Substitutions in a minibinder against a DUF6457 domain-containing protein

The target is a DUF6457 domain-containing protein from Actinomycetes.

Target sequence: MAIMHTWLDDVCTTLDLDRTILDRMTPEMLDLIRIVAHGPSRPGAPMTAFLVGLGAGQRFGRAEAGATGEGGAADPTEALATLVHENIDAVTALVRAKENDA

Starting binder sequence: SEEEEEDFDFDFDDDDDDEDIFADLSRIIFIGGLAIFYRPDSKTKKKLKKLIKLLEKLVKKLKNSDNADPEDIKAFEVVIKWMKKLVDKL

Modelled complex:
Amino acid sequence: MAIMHTWLDDVCTTLDLDRTILDRMTPEMLDLIRIVAHGPSRPGAPMTAFLVGLGAGQRFGRAEAGATGEGGAADPTEALATLVHENIDAVTALVRAKENDA
Amino acid sequence: SEEEEEDFDFDFDDDDDDEDIFADLSRIIFIGGLAIFYRPDSKTKKKLKKLIKLLEKLVKKLKNSDNADPEDIKAFEVVIKWMKKLVDKL
């Protein structure tokens, strides 16, 4: 169903986020969710998704607040996408490391 | 001018796949977490409280469905609790 897709658009509008960040990161986020859910912990998957987002938003907010004036990224969506990608890569590496230790 | 999207609400009463619900809730949770510190302003707390209420509604619908995994429900409830705690501090 396309119902959830329209809902996600409304969420982004409500939070004043560009929906392209959601579209860009959705494949990677879904892959991460599956890796966590099938690997270390199924309940950990939504918790991990929260922390990945929280961490990226926090890093972006700190960088923007620390910049003189409004001199953050020229494209906030691209900056967020990069930070989210870095967090996803870090967590994916942790999951893979734990699998290899088994 | 407002002929659309009102019929297209966030109801899961269509015979949805429950596997998609887990992923969709996780994506909403991801966005909610990101938004807490992304660009905090005077409206951030209010916006996130709206999102939290929606998440609670969606989890309740999932909880009442025949296909709900109790462990998934617990995980979503834990994250909602975390979001509330952080949002209250805003």

Nothing here is measured: every structure and outcome is a computed prediction.

1. How does the starting design respond to D16S with L34Y? Binder D16 is an unengaged loop residue, while L34 in helix 1 rests against target L17, G53 and L80. Result: The mutant underperforms in silico and is dropped. Y34 keeps those neighbours, adds target I21 and forms a backbone hydrogen bond with G53, while S16 stays unengaged. The contacts leave the decline unexplained, though a bulky, polar-tipped ring may suit this nonpolar site poorly.

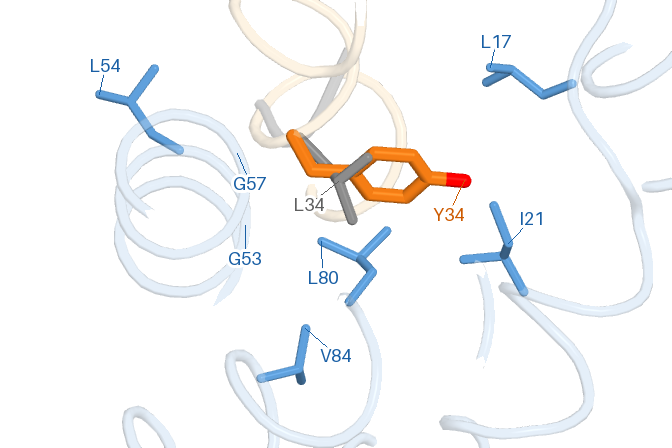
L34Y near target L17, I21, G53 and L80, with the old side chain gray, the new one orange and target residues blue. Dashes in these pictures mark polar contacts in a single prediction; the description keeps to bonds found in a majority of the models.

2. What do L54M and D72R do? Binder L54 in helix 2 touches target W7, and D72 in helix 3 forms a salt bridge with target R42. Result: Predicted affinity holds steady, so the baseline stays. M54 retains W7 and reaches target D10, while R72 loses contact. The bridge may be dispensable, or methionine may offset its loss.

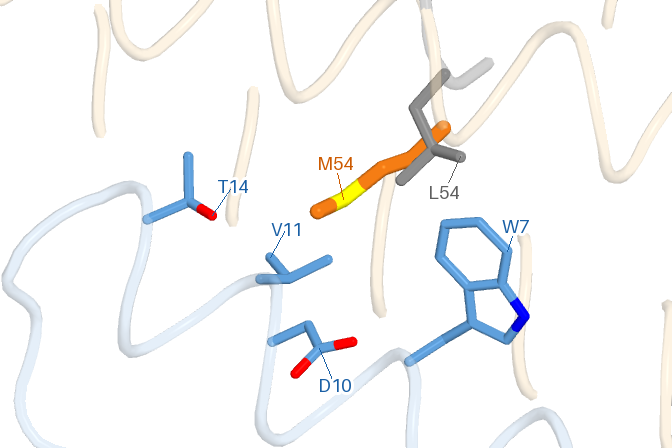
L54M beside target W7, D10, V11 and T14.

3. What happens with D14A and K47R? Binder loop residue D14 only grazes target M1, and K47 in helix 2 lies against target L15. Result: Predicted affinity rises, and this mutant becomes the baseline. A14 makes no lasting contact, whereas R47 spans target T14, L15 and D16, forming a salt bridge with D16. Arginine's reach and broad charged tip plausibly help, but neither substitution is tested alone.

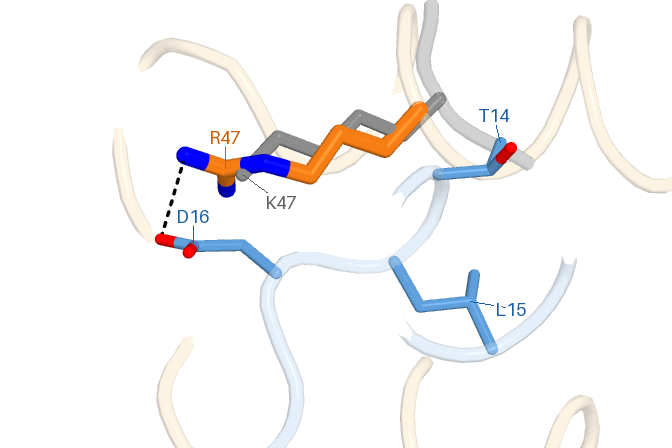
K47R alongside target T14, L15 and D16.

4. How do D24L and Y38A fare? Binder D24 in helix 1 has no stable partner in this baseline. Y38, in the loop after that helix, sits against target L17, F60 and L80. Result: This pair underperforms in silico. L24 finds target M4, but A38 gives up the tyrosine's partners and touches only G57. A methyl group probably leaves this hydrophobic patch poorly covered.

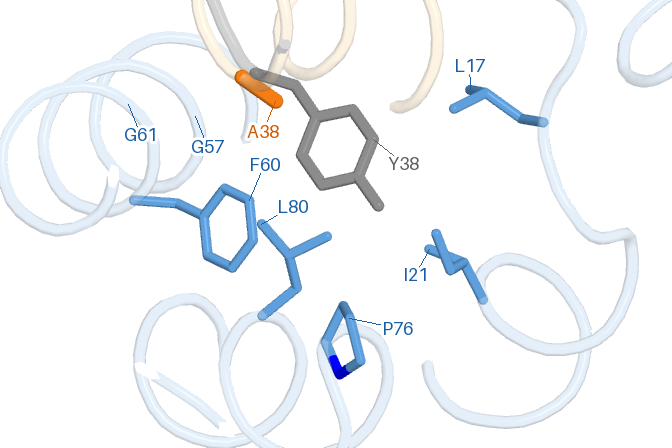
Y38A amid target L17, G57, F60 and L80.

5. What if D18E joins D24L and Y38A? Binder D18 in helix 1 just brushes target R42, D24 is free, and Y38 covers target L17, F60 and L80. Result: Predicted affinity falls below the baseline again. E18 is unengaged, L24 meets target M4 and L8, and A38 reaches only G57. Leucine's added contacts apparently cannot make up for the missing ring.

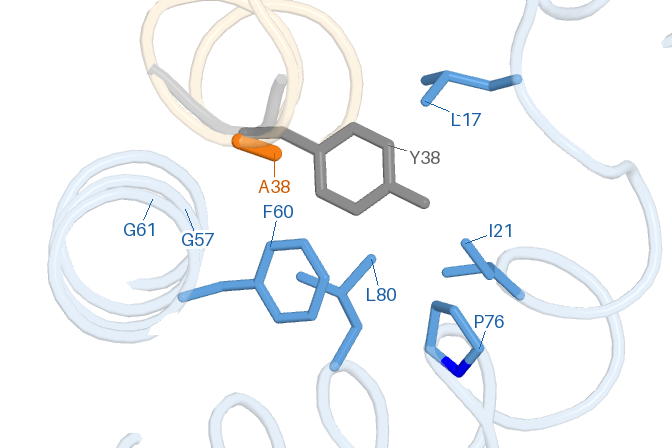
Y38A with target L17, I21, G57, F60 and L80 around it.

6. What is the effect of F37Y and V79L? Binder F37 in helix 1 leans on target L54 and Q58, and V79 in helix 3 meets target P46, M47 and F50. Result: The mutant underperforms the baseline in silico. Both new residues keep the same partners, although binder I29 loses target P46. The cause is unclear; an added hydroxyl or a longer branched chain might disturb a snug fit.

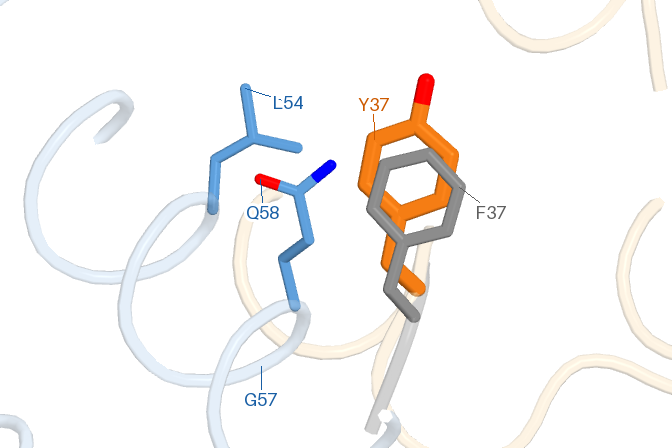
F37Y next to target L54, G57 and Q58.

7. Where do D16G and F30M lead? Binder D16 is unengaged, while F30 in helix 1 nestles among target M25, M29, A49, V52, G53 and V84. Result: Predicted affinity falls. G16 remains free, and M30 holds only M29, A49 and V52. A slender methionine probably fills this pocket less fully than a flat ring, though a more flexible loop could also contribute.

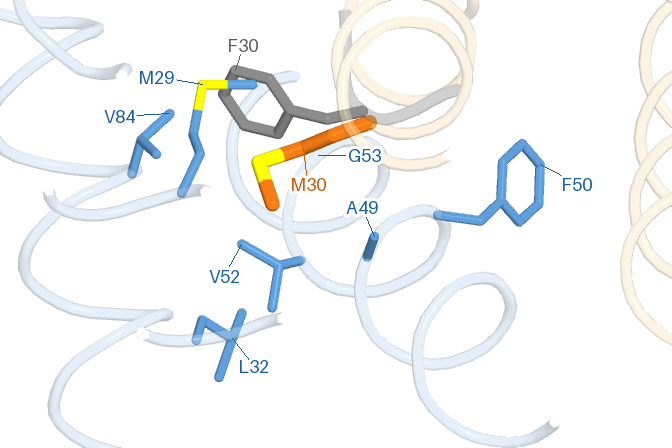
F30M among target M29, A49, V52, G53 and V84.

8. How do I29L, F30N and L58K compare with the baseline? In binder helix 1, I29 contacts target P46 and F50, and F30 fills its pocket. L58 in helix 2 touches target W7. Result: Predicted affinity falls sharply. L29 keeps its partners, but K58 leaves W7. N30 retains only M29 and A49, hydrogen bonding to the latter's backbone. Burying a small polar amide in an oily pocket is probably costly, and the lost W7 contact may add to that cost.

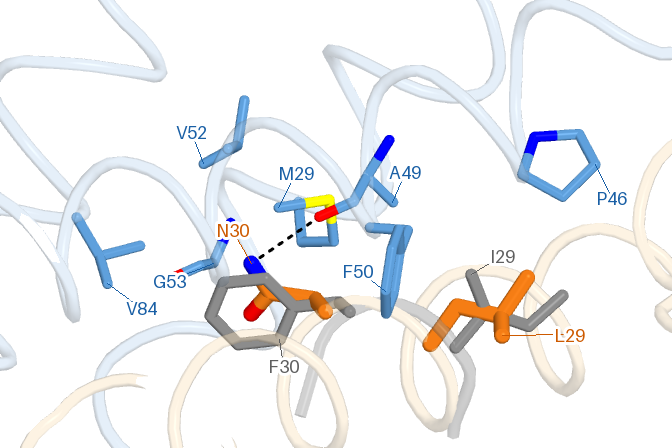
F30N and I29L near target M29, P46, A49, F50 and V52.

9. What comes of S26T, R27M and L48Q? In binder helix 1, S26 touches target I33 and P46, while R27 hydrogen bonds to target T26 and lies along L30. L48 in helix 2 skims target L15. Result: The mutant outperforms the baseline in silico and replaces it. Binder T26 keeps I33, and Q48 still only skims L15. M27 loses the hydrogen bond but spreads across target T26, M29, L30 and I33. An uncharged, flexible chain likely suits this largely nonpolar surface, although the credit cannot be divided among the substitutions.

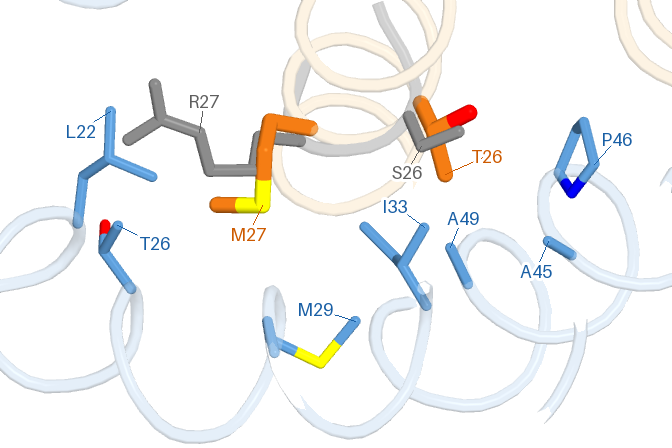
R27M and S26T facing target T26, M29, I33 and P46.

10. What do D24L and I31L change? In this baseline, binder D24 hydrogen bonds to target H5 and W7, and I31 in helix 1 contacts target L17 and L22. Result: Predicted affinity is essentially unchanged, and neither substitution is kept. L24 trades the hydrogen bonds for nonpolar contact with target M4, W7 and L8, while L31 touches V11 and L17. These look like even exchanges, pointing to Y38A as the likelier liability in mutants 4 and 5, although their baseline differs.

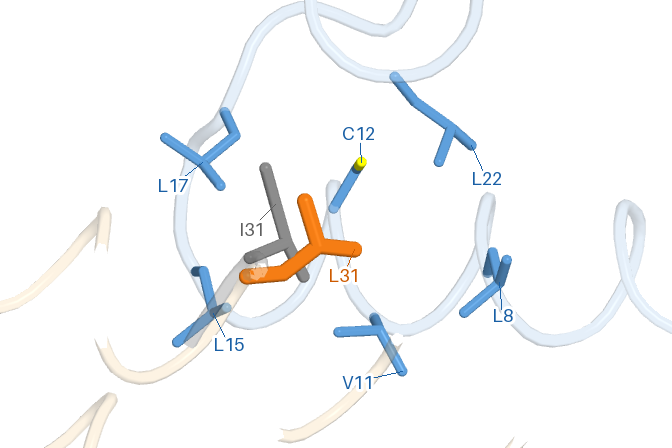
I31L among target L8, V11, L17 and L22.

11. How does the binder respond to F37S and Y38L? Its F37 touches target L54 and Q58, and Y38 now covers target L17, I21, F60 and L80. Result: In silico, the mutant underperforms. S37 hydrogen bonds to the backbone of L54 and Q58, but L38 keeps only F60 and L80, and binder R39 loses its salt bridge with target E64. New polar bonds seem insufficient to replace the surface that the rings cover.

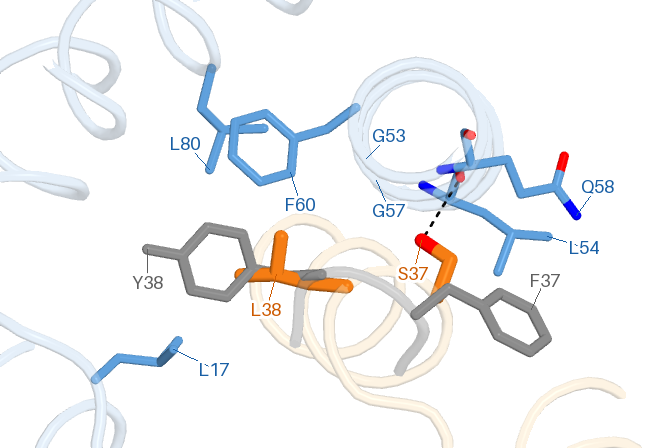
Y38L and F37S near target L54, Q58, F60 and L80.

12. What follows from D16F and A23D? Binder D16 has no regular partner, and A23 in helix 1 lightly touches target L30. Result: The mutant performs about as well as the baseline in silico and is not retained. F16 reaches target W7, and D23 forms a salt bridge with target R34. Loop mobility and competition from water may limit the value of such contacts.

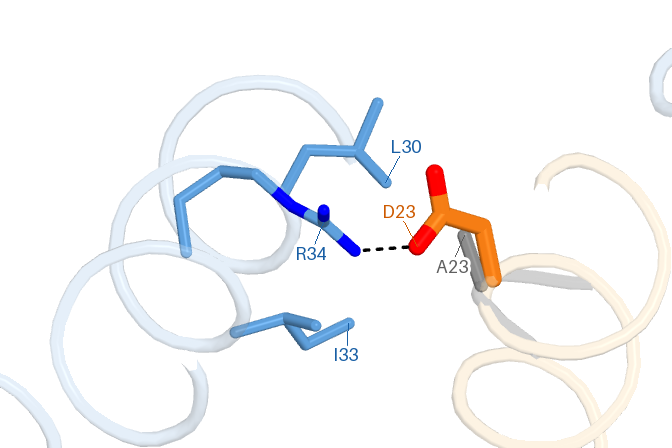
A23D beside target L30, I33 and R34.

13. What about D17S with D18E? Neither binder D17, in the loop before helix 1, nor D18 stays in touch with the target. Result: Predicted affinity stays level, as does the choice of baseline. S17 is unengaged and E18 merely grazes target R42, so these positions probably contribute little.

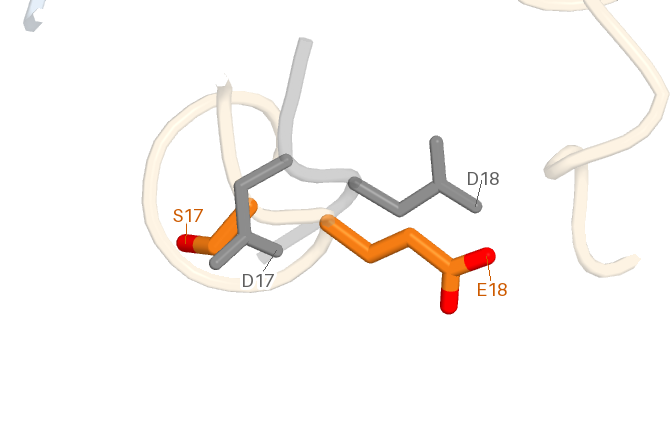
D18E and D17S, with no target residue close enough to draw.

14. How do E19D, A23D and I31L fare together? In binder helix 1, E19 forms a salt bridge with target R42, A23 brushes target L30, and I31 meets target L17 and L22. Result: No clear shift in predicted affinity appears, and the baseline stands. D19 preserves the bridge, D23 pairs with target R34, and L31 keeps both partners. The conservative swaps seem tolerated, and the added bridge again brings no evident benefit.

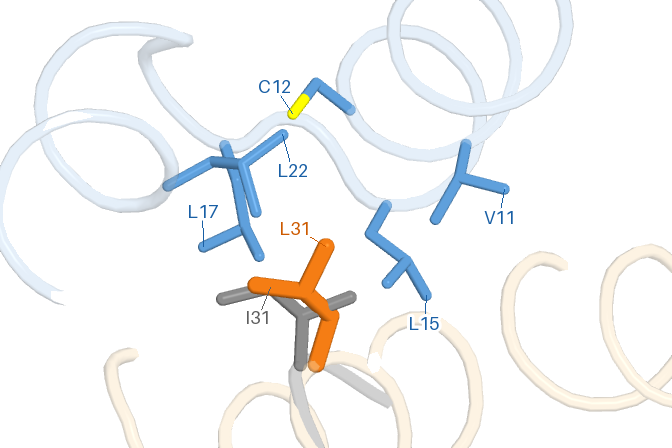
I31L near target V11, L15, L17 and L22.

15. What happens with D24I, F30V and R47Y? Binder D24 hydrogen bonds to target H5 and W7, F30 occupies its pocket, and R47 pairs with target D16. Result: Predicted affinity falls. I24 touches only target M4, and V30 loses V52, G53 and V84. Y47 keeps target T14 and L15 but not the salt bridge, although binder R39 now pairs with D16. An underfilled pocket fits the other position 30 mutants, but any of these substitutions could contribute.

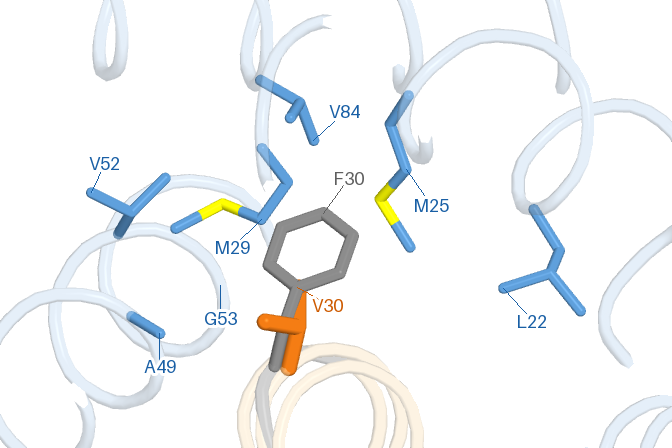
F30V among target M25, M29, A49, V52 and V84.

16. What do D7A and D18E do? Binder D7, in the N-terminal loop, and D18 both lack lasting target contacts. Result: Predicted affinity hardly moves, so the baseline remains. A7 and E18 are equally unengaged, which probably explains the indifference.

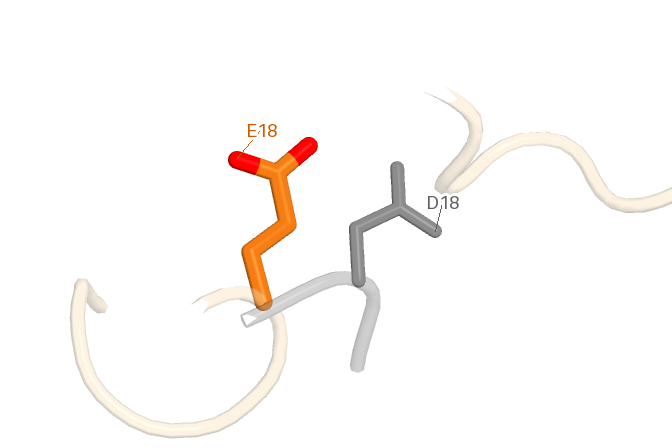
D18E, with no target residue near enough to be shown.

The best design is mutant 9, carrying D14A, S26T, R27M, K47R and L48Q. It far outperforms the starting design in silico, with a confidently predicted interface.

Final binder sequence: SEEEEEDFDFDFDADDDDEDIFADLTMIIFIGGLAIFYRPDSKTKKRQKKLIKLLEKLVKKLKNSDNADPEDIKAFEVVIKWMKKLVDKL

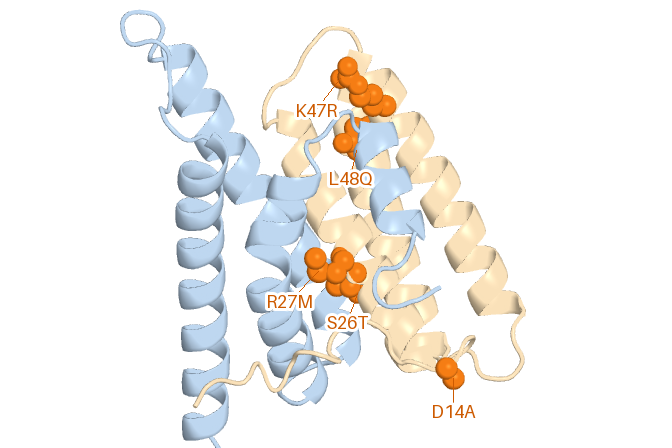
The final complex, with the target pale blue, the binder pale orange and side chains that differ from the start as orange spheres.

The predictions favor a broad hydrophobic face centred on binder helix 1, though every mutant combines substitutions, so individual preferences are inferred. They favor phenylalanine at binder position 30, in the pocket lined by target M29, A49, V52 and V84, and a large aromatic at 38 against target L17, I21, F60 and L80. Methionine at 27 suits target M29, L30 and I33, and arginine at 47 suits target D16. The favored design also keeps binder L34 against target L80, F37 against target L54, L58 against target W7, and V79, W82, M83 and L86 around target F50.

The predictions disfavor smaller side chains at binder positions 30 and 38, and especially the combination placing a polar residue at 30 and lysine at 58. Tyrosine at 34 and the F37Y and V79L pair are also best avoided. Position 31 appears to accept isoleucine or leucine, while changes at 7, 17 and 18 or an extra salt bridge from 23 offer little predicted gain.